# Replacements in a minibinder against an acyl-CoA thioesterase

The target is an acyl-CoA thioesterase from Actinomycetes.

Target sequence: MGEVFEYAVHLRWSDADRNGHINNGKFATFAEDARIRWFESLLGGHRDMGSSLILARQEIDYLRQVIVEDEQDLAMTMRCFALSVGRTSTRIREELWGAGDVDGPAAAIECVLVHFDYESASSKPWSDEQREWIEGYLRVEEPAEQGAR

Starting binder sequence: SKEDELKARIERIFEIGKDPDDSVEFVDELMDAFAEVLKLGSFSLLDFIYDTLMNDFPATASNANFIYNFGMAELSQ

The predicted pose of the binder on its target:
Amino acid sequence: MGEVFEYAVHLRWSDADRNGHINNGKFATFAEDARIRWFESLLGGHRDMGSSLILARQEIDYLRQVIVEDEQDLAMTMRCFALSVGRTSTRIREELWGAGDVDGPAAAIECVLVHFDYESASSKPWSDEQREWIEGYLRVEEPAEQGAR
Amino acid sequence: SKEDELKARIERIFEIGKDPDDSVEFVDELMDAFAEVLKLGSFSLLDFIYDTLMNDFPATASNANFIYNFGMAELSQ
């Protein structure tokens, strides 16, 4: 069972509309912030050297509204883990959890990220160390033993 | 021709992409083909990739925009 990367998301009262609802567009921003922090060490910390991660695919499921009624609601957590690792890319899942949530996340995001080299203008294979690092976060989704494939 | 062969390869890659479970293979193959489009210098294939992604693969819109913007800059040099 792989590790889960946790990223603290600190909402502000201004992130909510006058009805207390958080704009769905902010979830993609929180997910991006979490990815940047999560993968920071993988790339050696120097993006201007010609490597980066490119967002190749993103799907977002909005599973429940996030409503801010008191200060406890401002503290959320992004839980991130890998679903699979390809030659030059990885498929990941990011889940936004509210304080006290026990039945599931408020949003689930699945992305495919590409290891890209701007100098060669091409995708770049993961090194053995990079692949092993990502694989340390591999968590397989529930088997389809009771669901459709 | 090289352009025709690359187009056929790209079309096969798009068939892979129709299955969401193959998304990593799809992206890996597409980005490899994209590099070959740049080496070939083909604006036509760049447009073909962009248009197909935007029309048929809505979850890839961010990648489509990257491919087009970066690709146009590379080909325009």

All structures and binding effects described here are computed predictions, and none has been measured.

## Asp21 to Asn and Ala35 to Ser

What follows from these replacements in a loop and in helix 2 of the starting binder, the first reference?

Predicted affinity falls. Asp21 only grazes the target's Arg91, and Ala35 rests against its Ser122, but neither new residue holds a lasting contact. The binder also sits differently, which makes the effect hard to assign to either position.

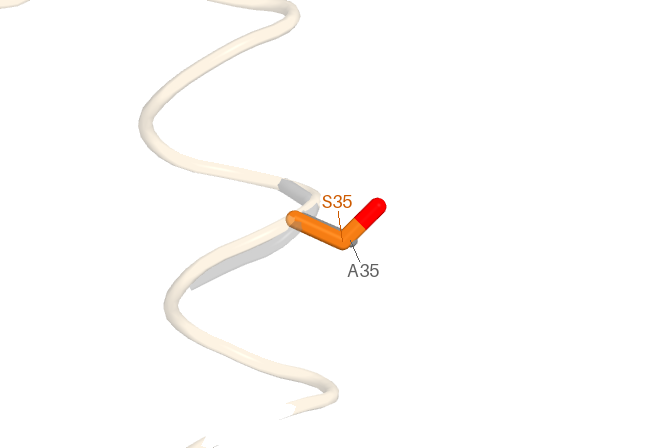
Ala35 to Ser, with the old binder laid onto the new pose, the old side chain gray and the new one orange; target residues would be blue, but none is close enough to draw. Each close-up shows one of several predicted models, with close polar atoms joined by dashes; only those that persist from model to model count as bonds in the text.

## Ser44 to Glu and Ala59 to Pro

How does the binder respond to a charge in helix 3 and a proline in a loop?

This design is predicted to be severely damaging. Position 44 stays off the interface. Ala59 makes a backbone hydrogen bond with the target's Gln58, which disappears with proline, plausibly because proline has no amide hydrogen to donate. Its contact with the target's Arg57 also goes, as does the binder's hydrogen bond from Ser62 to the target's Leu55 backbone.

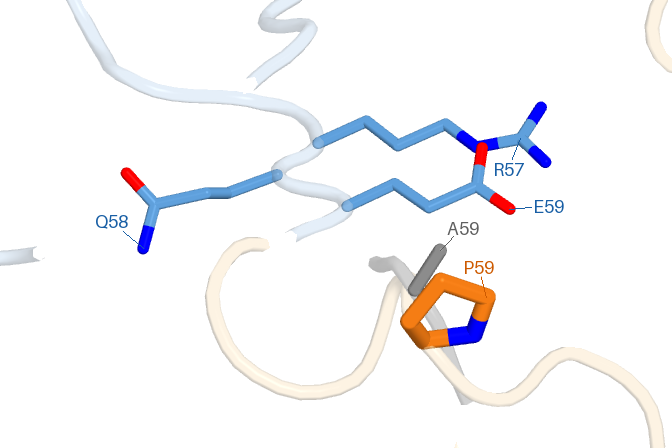
Ala59 to Pro beside the target's Arg57, Gln58 and Glu59.

## Val24 to Glu and Ala59 to Tyr

What do an acid in helix 2 and an aromatic ring in the loop do?

They lower predicted affinity. Val24 lies against the target's Arg91, while Glu24 adds hydrogen bonds to that residue's backbone and to Ser84. Tyr59 keeps the backbone bond to the target's Gln58. The binder's Ser62 loses its hydrogen bond, but the contacts do not clearly explain the decline.

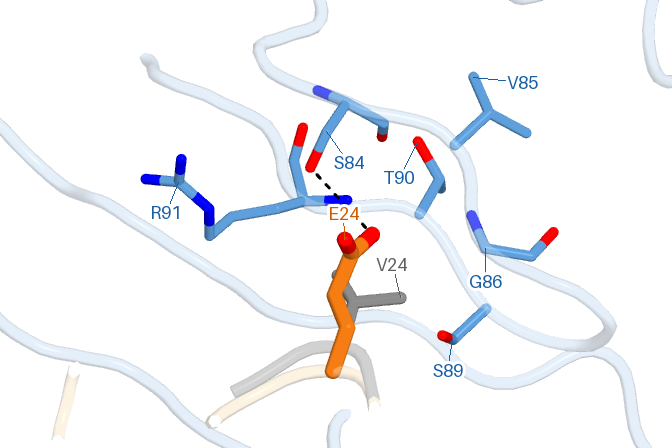
Val24 to Glu near the target's Ser84 and Arg91.

## Val24 to Phe and Ala59 to Val

How do larger hydrophobic residues fare at the same positions?

Predicted affinity falls steeply, and the binder cannot be placed reliably. A rigid ring may crowd the target's Arg91, or branched valine may strain the loop beside its Gln58, but both ideas are conjecture.

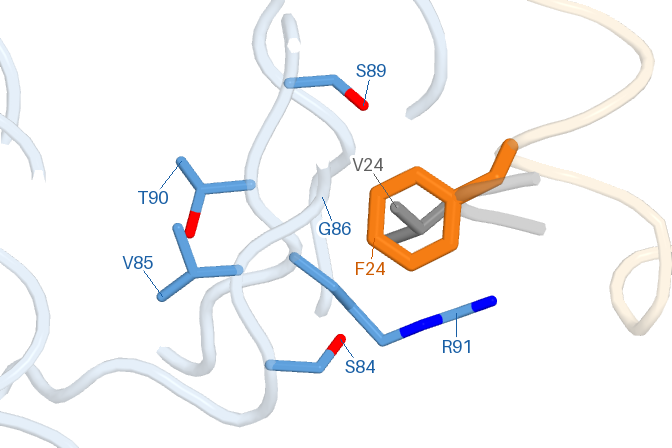
Val24 to Phe near the target's Ser89, Thr90 and Arg91.

## Asp21 to Leu, Ala35 to Met, Ala59 to Met and Phe66 to Val

What comes of enlarging three binder side chains and shrinking another?

The combination is predicted to be highly damaging, and it yields no trustworthy binding arrangement. In the reference, Phe66 in helix 4 covers the target's Ile54, Phe116 and Tyr118. Valine would probably leave part of that hydrophobic patch bare, though the other replacements may contribute.

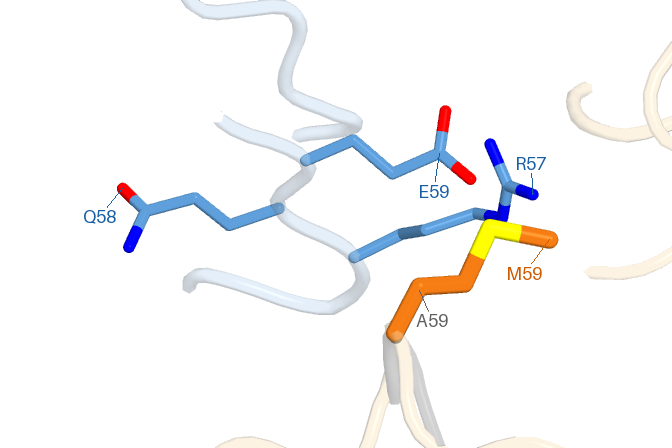
Ala59 to Met, laid onto the earlier pose, beside the target's Arg57, Gln58 and Glu59.

## Ala35 to Ser and Asn63 to Leu

What happens when helix 2 gains a hydroxyl and helix 4 trades an amide for leucine?

Predicted affinity rises, and this design becomes the reference. Leu63 meets the target's Ala56 as Asn63 did, and a nonpolar side chain plausibly suits that methyl group better. Ser35 only skims target residues 121 to 123. The binder's Thr60 gains contact with the target's Arg57, while its Asp32 and Ser62 lose hydrogen bonds to Ser123 and Leu55. Neither replacement is tested alone, so they share the credit.

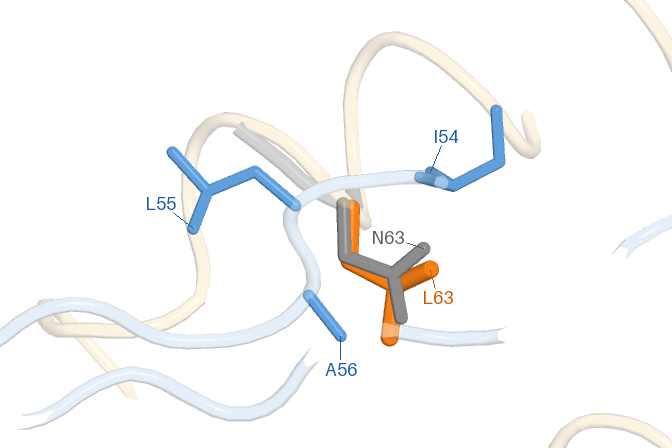
Asn63 to Leu beside the target's Ile54, Leu55 and Ala56.

## Ser23 to Ala, Asp32 to Phe, Ser62 to Thr and Phe70 to Leu

How does the new reference take these replacements across helices 2 and 4?

They are predicted to be damaging. Phe32 gives up aspartate's salt bridge with the target's Arg87 and finds no stable partner. Thr62 eases away from the target's Leu55, Leu70 no longer reaches its Tyr118, and position 23 stays marginal. These losses may outweigh new contacts with the target's Ala121 and Ser123.

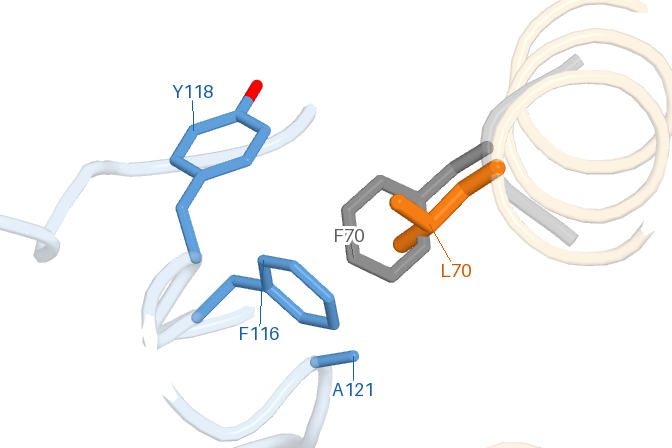
Phe70 to Leu near the target's Phe116, Tyr118 and Ala121.

## Pro20 to His and Met31 to Tyr

What is the effect of aromatic residues in a loop and midway along helix 2?

Predicted affinity drops sharply. His20 loses proline's faint contacts. Tyr31 keeps methionine's target partners, Val114 and Phe116, and adds Ser123. The target's Arg57 exchanges the binder's Thr60 for Asp21 and Asp22, gaining a salt bridge with Asp21. Tyrosine may fit less well than flexible methionine, but the contacts do not account for so large a fall.

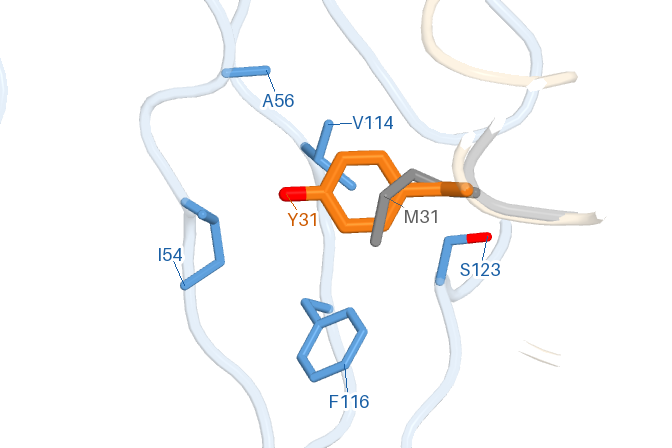
Met31 to Tyr near the target's Val114, Phe116 and Ser123.

## Asp21 to Tyr, Asp28 to Leu, Asp32 to Glu and Ser35 to Leu

What if the polar residues along helix 2 and its preceding loop grow larger?

Predicted affinity falls a long way, and the binder's position becomes uncertain. Asp28 in the reference hydrogen-bonds to the target's Arg87, Thr88 and Ser89, reaching the backbone of each. Leucine's side chain cannot do this, which is a likely cause, though not an isolated one.

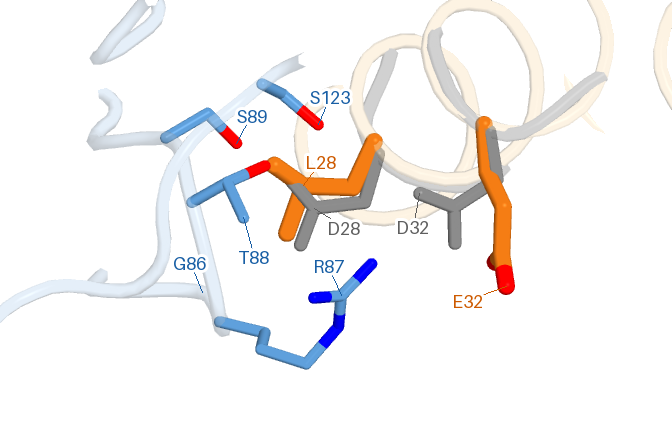
Asp28 to Leu and Asp32 to Glu, laid onto the earlier pose, near the target's Arg87, Thr88, Ser89 and Ser123.

## Asp28 to Tyr and Ala59 to Ser

How do hydroxyl-bearing residues behave at these two binder positions?

The pair is predicted to be very damaging. Tyr28 merely brushes the target's Arg87 and Thr88, and aspartate's hydrogen bonds vanish. The binder's Asp32 loses its salt bridge, and its Val24 and Met31 lose contacts too. New hydrogen bonds from Ser59 to the target's Arg57 and from Leu63 to its Leu55 backbone apparently cannot compensate.

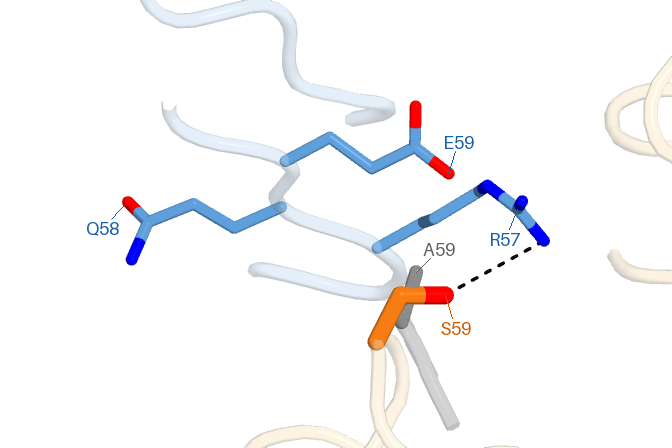
Ala59 to Ser beside the target's Arg57, Gln58 and Glu59.

## Pro20 to Gly, Asp28 to Tyr, Leu38 to Phe and Leu63 to Ala

How does tyrosine at binder position 28 fare in different company?

Predicted affinity falls heavily, with no dependable model of the complex. Pro20 and Leu38 are peripheral in the reference. Removing Asp28's hydrogen bonding and shortening the side chain that meets the target's Ala56 are the likelier causes.

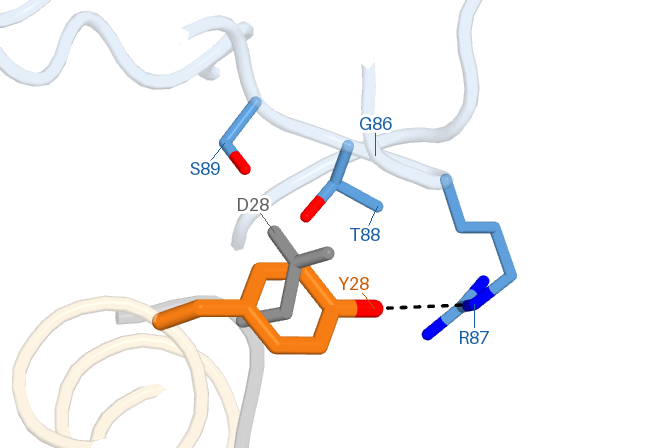
Asp28 to Tyr near the target's Gly86, Arg87, Thr88 and Ser89.

## Val27 to Ala, Asp28 to Val, Ser35 to Glu and Phe66 to Trp

What results from reshaping helix 2 and enlarging a ring on helix 4?

This design is predicted to be damaging. Ala27 has a weaker hold than valine on the target's Ala56 and Val112. Val28 trades the hydrogen bonds for contact with the target's Arg149, and the binder's Asp32 loses its salt bridge. Glu35 bonds to the target's Ser123, and Trp66 keeps phenylalanine's partners while bonding to Tyr118, which may soften the loss.

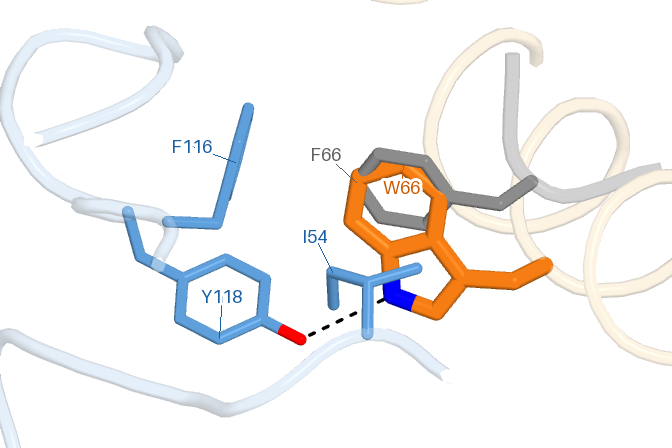
Phe66 to Trp beside the target's Ile54, Phe116 and Tyr118.

## Ala59 to Leu and Phe70 to Leu

What does leucine do in the loop and on helix 4?

The pair is predicted to be tolerated, with no clear change, so the reference stays. Leu59 preserves alanine's contacts, including the backbone bond to the target's Gln58. Leu70 keeps the target's Phe116 but lets go of Tyr118 and Ala121, suggesting those two contacts are dispensable here.

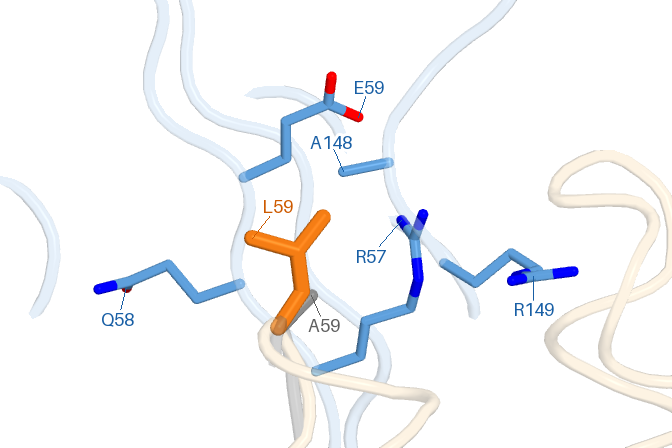
Ala59 to Leu beside the target's Arg57, Gln58 and Glu59.

## Asp21 to Asn, Val24 to Ile, Asp28 to Glu and Thr60 to Tyr

What follows from neutralizing one binder residue and lengthening three?

The design is predicted to be advantageous and becomes the reference. Glu28 keeps the hydrogen bonds to the backbone of the target's Arg87, Thr88 and Ser89, and now lies against Gly86, Arg87 and Ser89. Ile24 adds the target's Ser89 to valine's partners, Thr90 and Arg91. Tyr60 adds a hydrogen bond to the target's Arg57, and the binder's Ser35 gains one to the Ala121 backbone. Asn21 makes no lasting contact. A closer fit probably helps, but no single replacement can be credited.

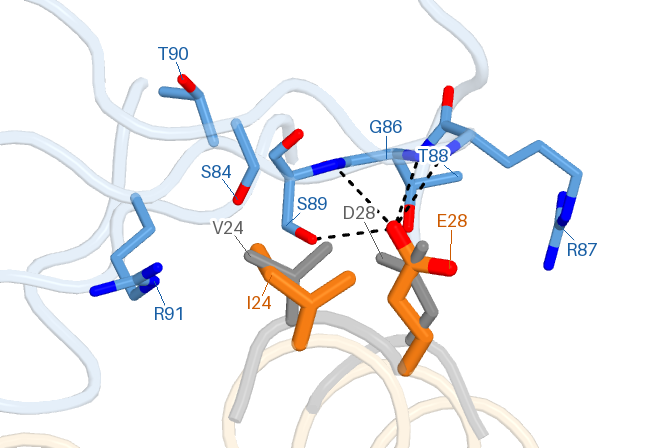
Asp28 to Glu and Val24 to Ile along target residues Gly86 to Arg91.

## Ser23 to Val, Glu28 to Val, Ser62 to Thr and Glu74 to Phe

How does this reference respond to a less polar surface?

Predicted affinity falls markedly. Val23 settles against the target's Arg57 and Val112, Phe74 against its Ala121, and Thr62 stays on its Leu55. Val28, however, loses all of glutamate's hydrogen bonds, which probably costs more than the added packing returns.

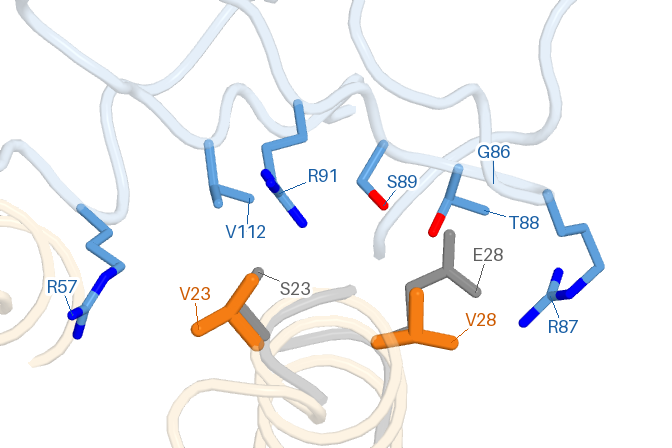
Glu28 to Val and Ser23 to Val near the target's Arg57, Arg87, Thr88, Ser89 and Val112.

## Met31 to Gln and Phe66 to Tyr

What do polar groups do on the binder residues facing the target's Phe116?

They are predicted to be strongly damaging. Gln31 only grazes Phe116, where methionine sat snugly. The binder's Tyr66 and Phe70 both lose the target's Tyr118, and Ser35 loses its hydrogen bond. This patch seems to prefer largely nonpolar partners.

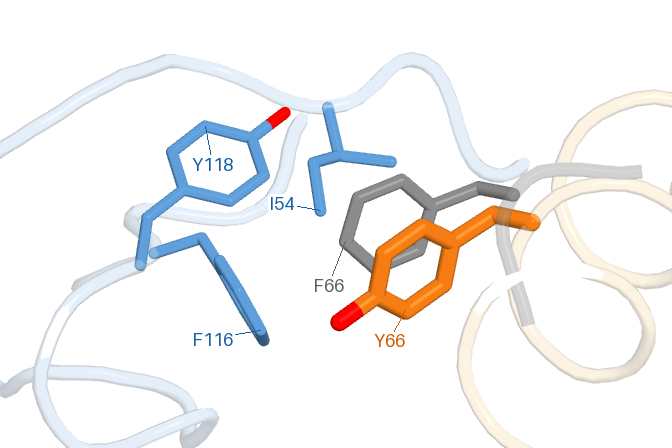
Phe66 to Tyr near the target's Ile54, Phe116 and Tyr118.

## Ile24 to Met and Glu74 to Asp

What changes with a flexible side chain on helix 2 and a shorter acid on helix 4?

Predicted affinity holds about level, and the reference is retained. Met24 keeps isoleucine's partners and adds the target's Ser84, Val85 and Val112, while the binder's Glu28 loses contact with Gly86. Asp74, like glutamate, only skims the target's Ala121. The wider contact brings no evident gain.

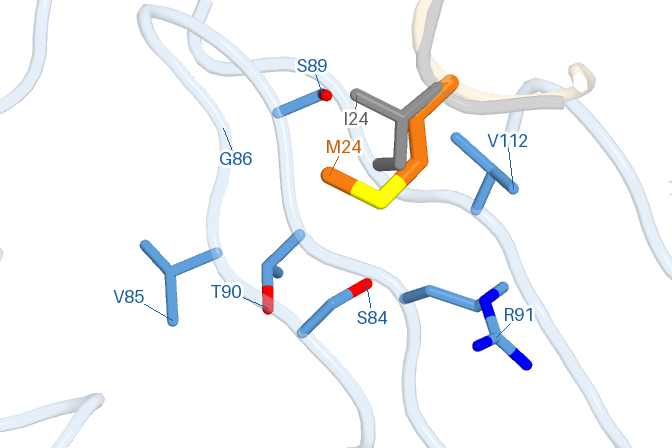
Ile24 to Met near the target's Ser84, Val85, Arg91 and Val112.

## What the target wants from a binder

The best design carries Asp21 to Asn, Val24 to Ile, Asp28 to Glu, Ala35 to Ser, Thr60 to Tyr and Asn63 to Leu. Its predicted binding is far better than the starting binder's, and its interface is modelled with confidence.

Final binder sequence: SKEDELKARIERIFEIGKDPNDSIEFVEELMDAFSEVLKLGSFSLLDFIYDTLMNDFPAYASLANFIYNFGMAELSQ

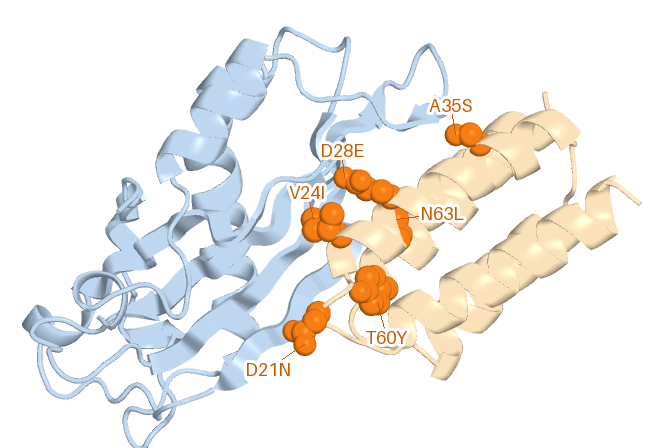
The final complex, with the target pale blue, the binder pale orange and the side chains that differ from the start as orange spheres.

The predictions favor an acid at binder position 28 to hydrogen-bond with the target's backbone from Arg87 to Ser89, supported by Asp32's salt bridge to Arg87. They favor nonpolar binder residues on the neighboring strands: Ile or Met at 24 against Ser89 to Arg91, Val27 and Leu63 against Ala56, and Met31, Phe66 and Phe70 around Phe116, with leucine tolerated at 70. Binder position 59 should keep its backbone bond to the target's Gln58, with Tyr60 alongside engaging Arg57.

The predictions disfavor Leu, Val or Tyr at binder position 28, proline at 59, Gln or Tyr at 31, and Val or Tyr at 66. Each appears only alongside other replacements, so these individual preferences remain inferences.